The target is a bacterial DUF7768 domain-containing protein.

Target sequence: MVKRNLKCAGKVVFAALSKRNFYLREYIVKFILEKGGTPMCAFMMYSYFLLDTVDRKKLIDANNDLIRRSDELWVFGEITEGVEKEIELAKKLGQPIKYFDINEVIKSH

Starting minibinder sequence: SRAALERLEERLHREWLTVEGQLEAAYRQLKAAKERFAAGEEPEENLRRIFELKAEIARLTVEFDRVKGAQVATAFALYQ

Structure prediction before any mutation:
């Protein structure tokens, strides 16, 4: 079955970024859109109020489910322990992984 | 100067971490106060605490957004 005829959008892309770059989350989403991808960004989807009203393990599991449903993982900036775990999951899934400097995001705007 | 902007960016990141930690703690305290109120524990005291925490969260959210805006402006100045 050919699915390309049902959608014009590109690949679904999980945005992997550390808390250090939280302030750029909207710019990262825009960057992915401008490159033809469909962004998934946990920092845009799960606000801080959820951290203390939903069990932390459920939030981690939901984040991993987003990765599993993505076509690619795009990493922005430094690789912290949390981002490293996301990279390892993408590797286990055989997903393409791309790395971007924060400068590339900032300069695109 | 570039060095001054780099120091400013680092200071703003630390400020953001402080505000983020305060916001997270306030949400945690709010959840606990709501649980005590629902359990009937000191209902007038916990109701007052819920209102105080909601007001604190509103103030912290404004500061959280202000620091984020300053970080964006600094990054654009630094890399443009």
């Amino acid at each position: 079955m050919v699915k390309r005829n049902l959608k014009c959008a590109g690949k679904v892309v999980f945005a992997a970024l550390s808390k250090r770059n939280f302030y750029l989350r909207e710019y990262i989403v825009k960057f992915i859109l401008e490159k033809g991808g469909t962004p998934m960004c946990a920092f845009m989807m799960y606000s801080y109020f959820l951290l203390d009203t939903v069990d932390r393990k459920k939030l981690i599991d939901a984040n991993n489910d987003l990765i599993r449903r993505s076509d690619e993982l795009w990493v922005f900036g430094e690789i912290t322990e949390g981002v490293e775990k996301e990279i390892e999951l993408a590797k286990k899934l055989g997903q393409p992984i791309k790395y971007f400097d924060i400068n590339e995001v900032i300069k695109s705007h | 100067s570039r060095a001054a902007l780099e120091r400013l960016e680092e200071r703003l990141h630390r400020e953001w971490l402080t505000v983020e930690g305060q916001l997270e703690a306030a949400y945690r305290q709010l959840k606990a106060a709501k649980e005590r109120f629902a359990a009937g524990e000191e209902p007038e005291e916990n109701l007052r605490r819920i209102f105080e925490l909601k007001a604190e969260i509103a103030r912290l959210t404004v500061e959280f957004d202000r620091v984020k805006g300053a970080q964006v402006a600094t990054a654009f100045a630094l890399y443009q």

All structures and outcomes here are computed predictions, not experimental measurements.

## Variant 1: Q71Y

Grafting Q71Y onto the starting design, our first baseline, greatly loosens its predicted grip on the target. Q71, on the binder's second helix, rests against target Y23. With tyrosine there, no reliable bound arrangement emerges, possibly because the ring is too bulky for the space.

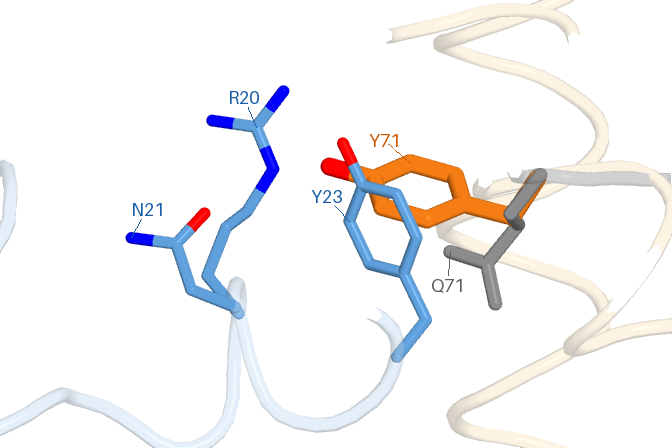
Q71Y laid onto the baseline's pose, with the old side chain gray, the new one orange and target R20, N21 and Y23 blue. The close-ups each come from a single predicted structure, whose polar contacts are dashed; some don't hold up in repeat predictions, and the text doesn't count them.

## Variant 2: H13L

The H13L variant is predicted to bind about as strongly as the baseline. On the binder's first helix, leucine leans on target R20 just as histidine does, so the ring seems dispensable. Binder E9 loses its salt bridge to that arginine at no evident cost, and the baseline stays.

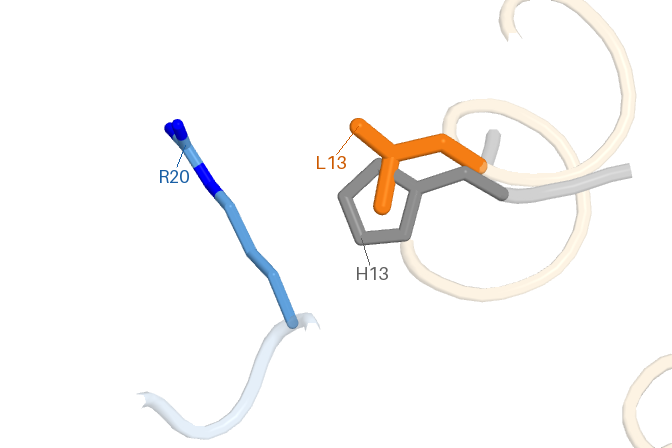
H13L beside target R20.

## Variant 3: H13E

Where H13E is made, modelled affinity is preserved. The glutamate forms a salt bridge with target R20 while binder E9 loses its own, so one charge pair may simply replace another. The new acid also sits near the like charge of target E78. H13 is retained.

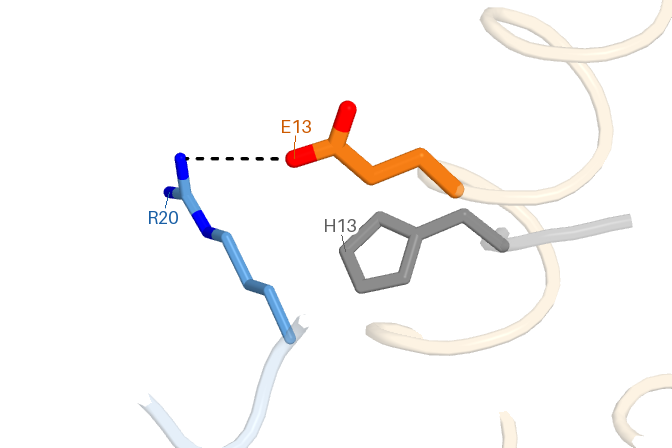
H13E with target R20.

## Variant 4: Y27A

Predicted binding after Y27A is on par with the baseline. The binder's Y27, on the first helix, lies against target Y48, F49 and D52, whereas alanine makes no lasting contact. The tyrosine stays, but it apparently contributes less than its contacts suggest.

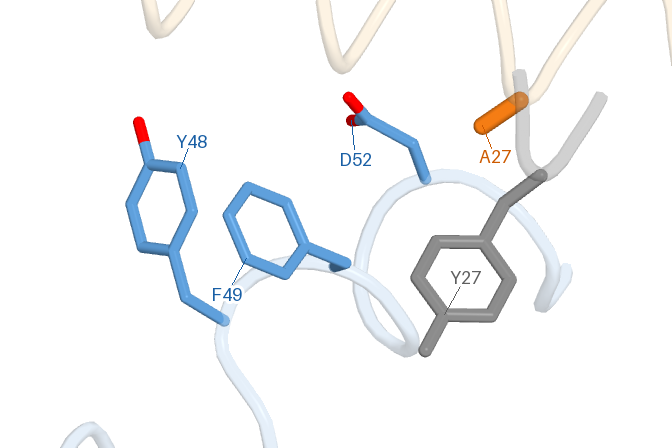
Binder substitution Y27A with target Y48, F49 and D52.

## Variant 5: H13D

Variant H13D shows a loss in computed affinity. Aspartate only grazes target R20, and binder E9's salt bridge to that residue disappears. Since leucine and glutamate are tolerated despite losing the same bridge, the likely problem is a short, polar side chain that replaces histidine's contact with neither packing nor a charge pair.

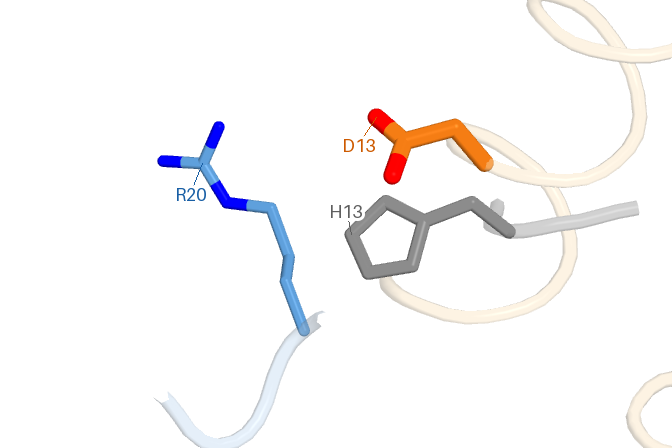
H13D near target R20.

## Variant 6: Q80F

The Q80F form of the binder is expected to grip less tightly. Q80, the binder's last residue, hydrogen-bonds to the backbone of target I106. A phenylalanine side chain cannot make that bond and only brushes I106, suggesting that a large nonpolar ring finds little to settle against here.

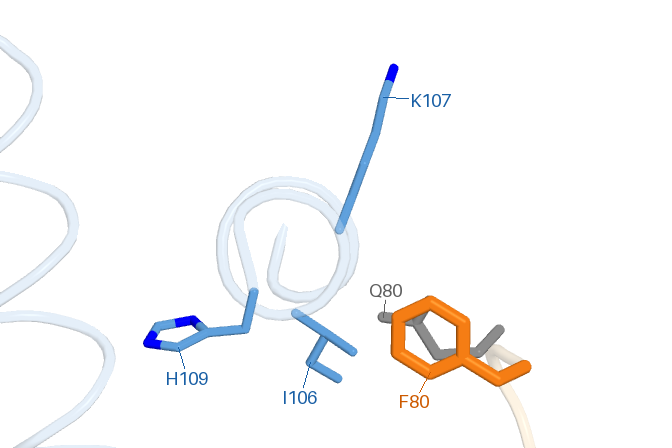
Q80F with target I106, K107 and H109.

## Variant 7: W16V

Putting W16V into the baseline sharply weakens its predicted hold. On the first helix, tryptophan spreads across target K19, F22 and Y48, while the valine variant yields no dependable model of the complex. A small branched side chain probably cannot cover this largely aromatic patch.

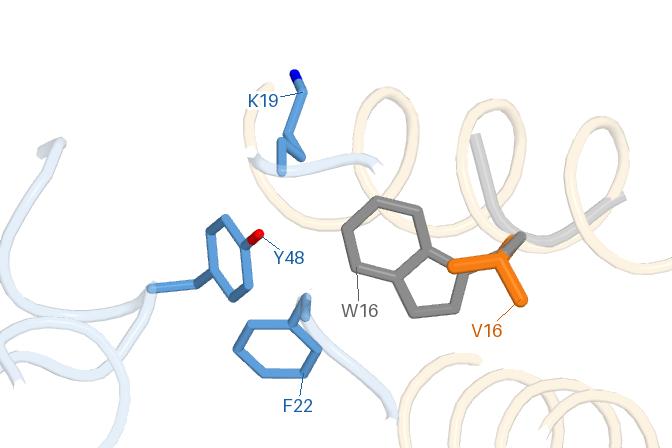
W16V laid onto the baseline's pose, with target K19, F22 and Y48.

## Variant 8: E20Y

It seems from the prediction that E20Y binds less strongly than the baseline. Binder E20, a helical turn from W16, forms a salt bridge with target K19 and touches target Y48. Losing the charge and adding bulk could both matter, but the variant's placement is too uncertain to tell.

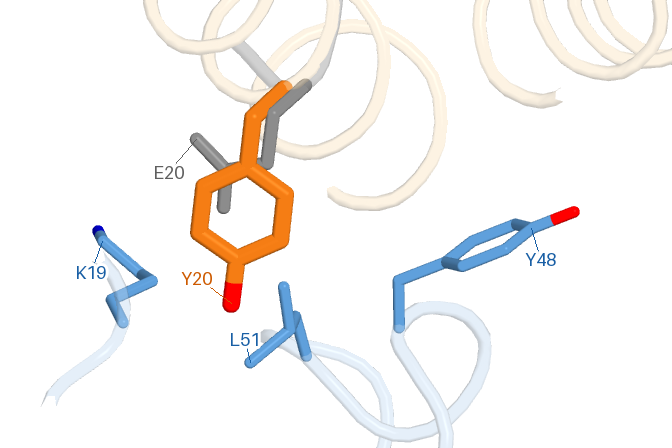
E20Y with target K19, Y48 and L51.

## Variant 9: E10Q

With E10Q, predicted affinity holds steady. E10, early in the binder's first helix, pairs with target R20, and the neutral glutamine gives up that salt bridge without finding another partner. This bridge appears to add little by itself. The starting design remains the baseline.

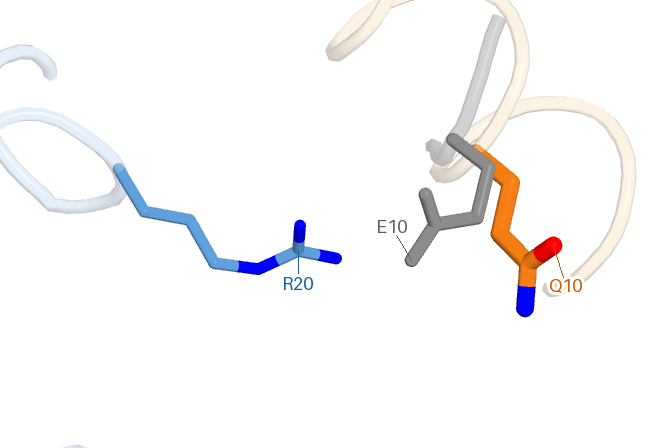
E10Q near target R20.

## Variant 10: K68T

Modelled binding after K68T is far better than that of the baseline. On the second helix, lysine touches target Y23 but brings its positive charge close to target R25. Threonine keeps the tyrosine contact without the charge, so relief of repulsion is a plausible explanation.

The first helix also adjusts: binder E20 and L23 now meet target F49, while a few contacts drop away, including that of binder Y27 with target D52. K68T is carried forward as the new baseline.

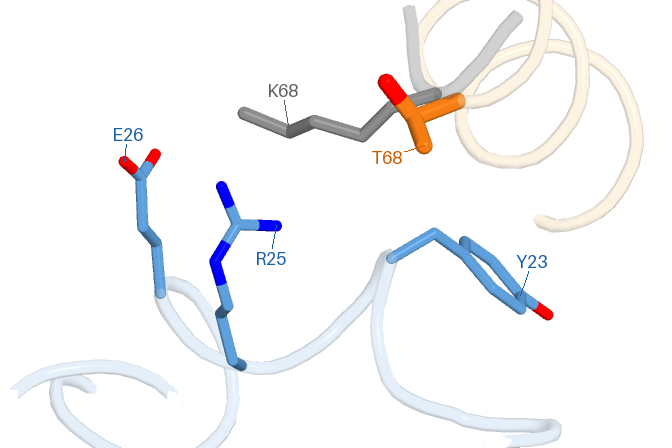
K68T with target Y23, R25 and E26.

## Variant 11: V72I

Variant V72I brings essentially no change in computed affinity. Valine and isoleucine both sit against target Y23 and Y27 from the second helix. Their similar branched, nonpolar shapes seem to suit these rings equally, and V72 stays.

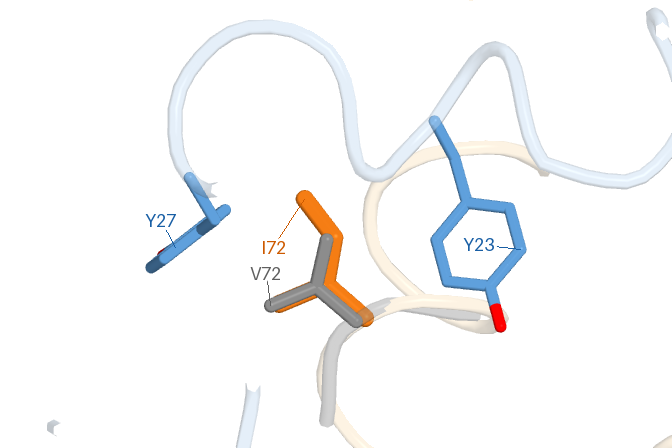
V72I beside target Y23 and Y27.

## Variant 12: V72M

The V72M form is predicted to grip the target less tightly. Methionine reaches the same target residues, Y23 and Y27, so the contacts alone do not explain the loss. The site may prefer the rigidity of valine or isoleucine to a long, flexible chain.

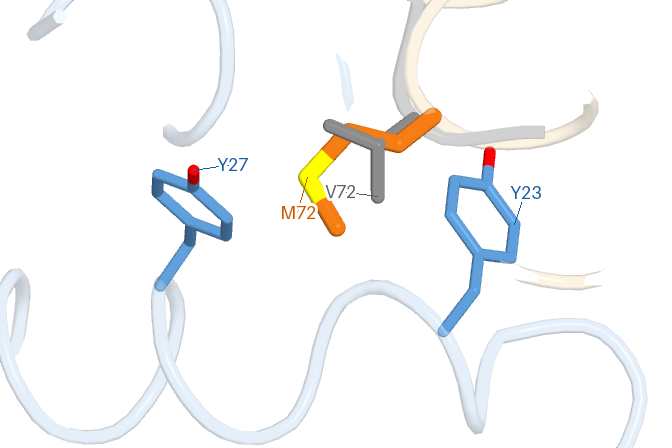
V72M with target Y23 and Y27.

## Variant 13: Q71R

Grafting Q71R onto the baseline loosens its modelled grip dramatically. Glutamine lies against target Y23, but the arginine variant cannot be placed on the target with confidence. Two chemically different, larger residues have now fared badly here, which points to limited room. Positive charge near target R20 could add to the penalty.

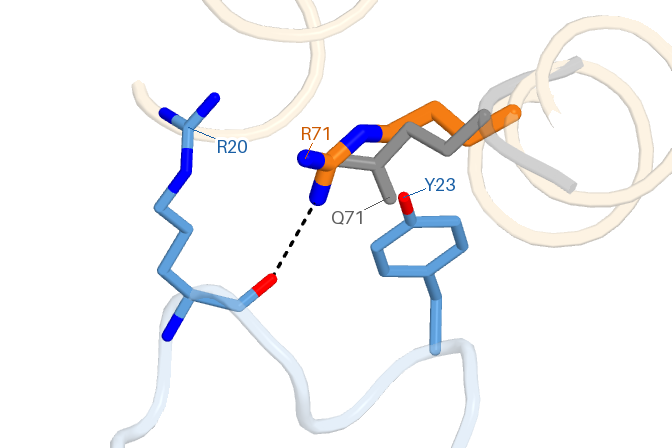
Q71R with target R20 and Y23.

## Variant 14: Q80N

The Q80N variant is expected to bind about as strongly as the baseline. In this baseline, binder Q80 has no persistent target contact, while asparagine touches target I106 and hydrogen-bonds to its backbone. That bond thus seems to be worth little, and the earlier phenylalanine penalty may owe more to the ring itself. Q80 is kept.

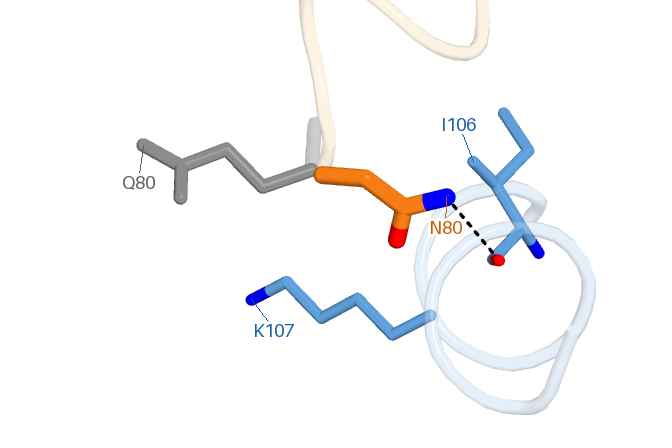
Q80N with target I106 and K107.

## Variant 15: F64M

Where F64M is made, computed affinity is maintained. On the second helix, phenylalanine nestles against target F22 and F49, whereas methionine meets target Y48. Binder L23 likewise shifts from target F49 to Y48. This aromatic patch appears to accept more than one hydrophobic arrangement, and F64 stays.

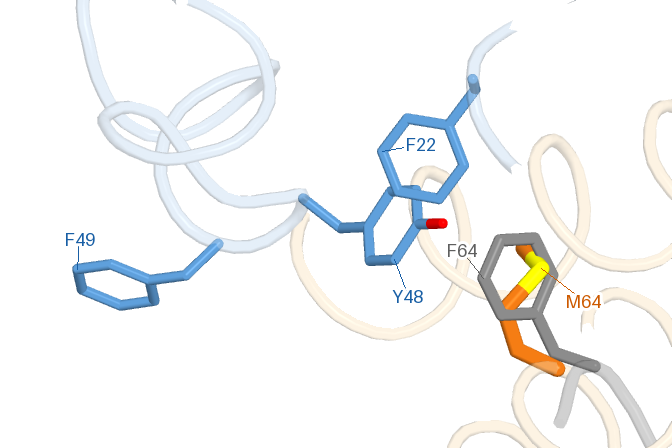
F64M with target F22, Y48 and F49.

## Variant 16: T68L

Predicted binding after T68L matches the baseline. Leucine keeps threonine's contact with target Y23 and adds target F22. That two quite different neutral residues do equally well supports the idea that lysine's charge was the liability. T68 remains.

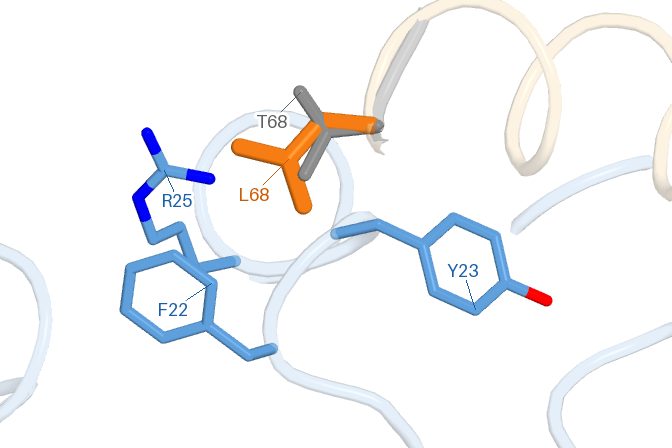
T68L with target F22, Y23 and R25.

## Variant 17: A25S

Variant A25S shows no real change in modelled affinity. Neither alanine nor serine engages the target from this first-helix position, so the added hydroxyl presumably has nothing to offer the interface. The substitution is not kept.

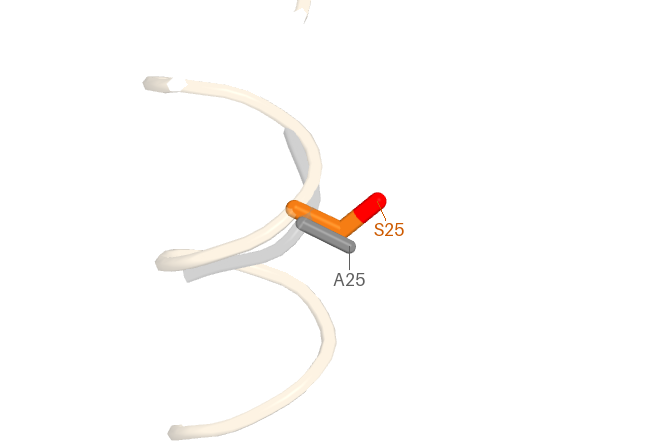
A25S, with no target residue close enough to be drawn.

## Variant 18: L17M

The L17M form is predicted to grip about as tightly as the baseline. Leucine, on the first helix, only skims target K19, and methionine makes fuller contact. Extra packing against a flexible lysine seems to count for little, so L17 stays.

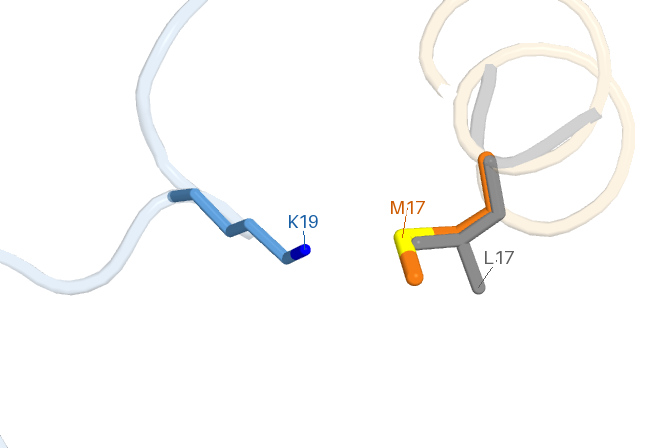
L17M beside target K19.

## Variant 19: E24K

Adding E24K to the baseline improves its predicted grip. On the first helix, E24 puts a negative charge against the negative target D52. Lysine turns that mismatch into a salt bridge and also lies along target Y48 and F49. These gains apparently outweigh its closeness to the positive target K19. Binder W16 also regains contact with target Y48, and E24K is carried forward.

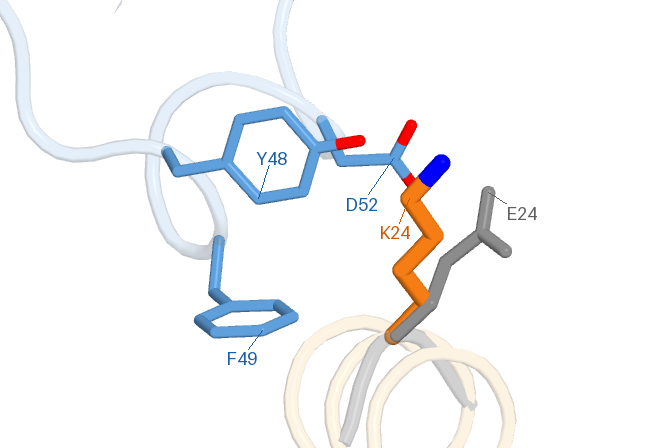
E24K with target Y48, F49 and D52.

## The final design

The best design overall is E24K+K68T, predicted to bind far better than the start, with a confidently modelled interface.

Final sequence: SRAALERLEERLHREWLTVEGQLKAAYRQLKAAKERFAAGEEPEENLRRIFELKAEIARLTVEFDRVTGAQVATAFALYQ

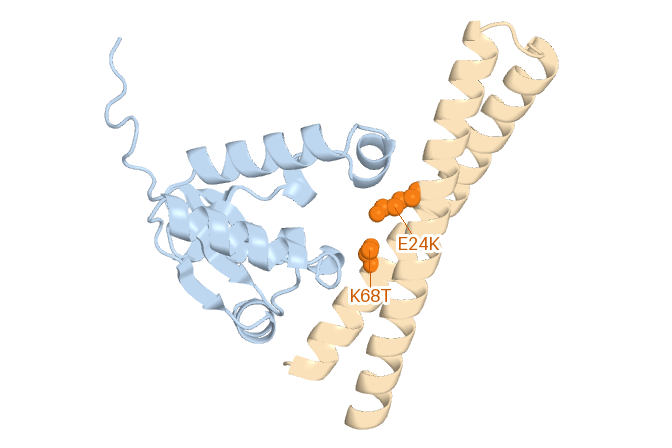
The final complex, with the target pale blue, the binder pale orange and the side chains changed by E24K+K68T as orange spheres.

## What this target wants from a binder

The predictions favor a large aromatic at binder position 16, covering target K19, F22 and Y48, with a glutamate at 20 to pair with that lysine. Around target Y23 and Y27, they favor glutamine at binder position 71 and a branched hydrophobic residue, valine or isoleucine, at 72.

Both predicted gains remove a like-charge pairing. Binder position 68, near target R25, does best with a neutral residue such as threonine or leucine, and position 24 benefits from a lysine facing target D52.

Other binder positions are more forgiving: 13 accepts histidine, leucine or glutamate, 64 takes phenylalanine or methionine, and 80 takes either amide. The substitutions tried at 10, 17, 25 and 27 make little difference. The predictions argue against shrinking W16 to valine, placing tyrosine at 20 or enlarging Q71, and against aspartate at 13, methionine at 72 and phenylalanine at 80.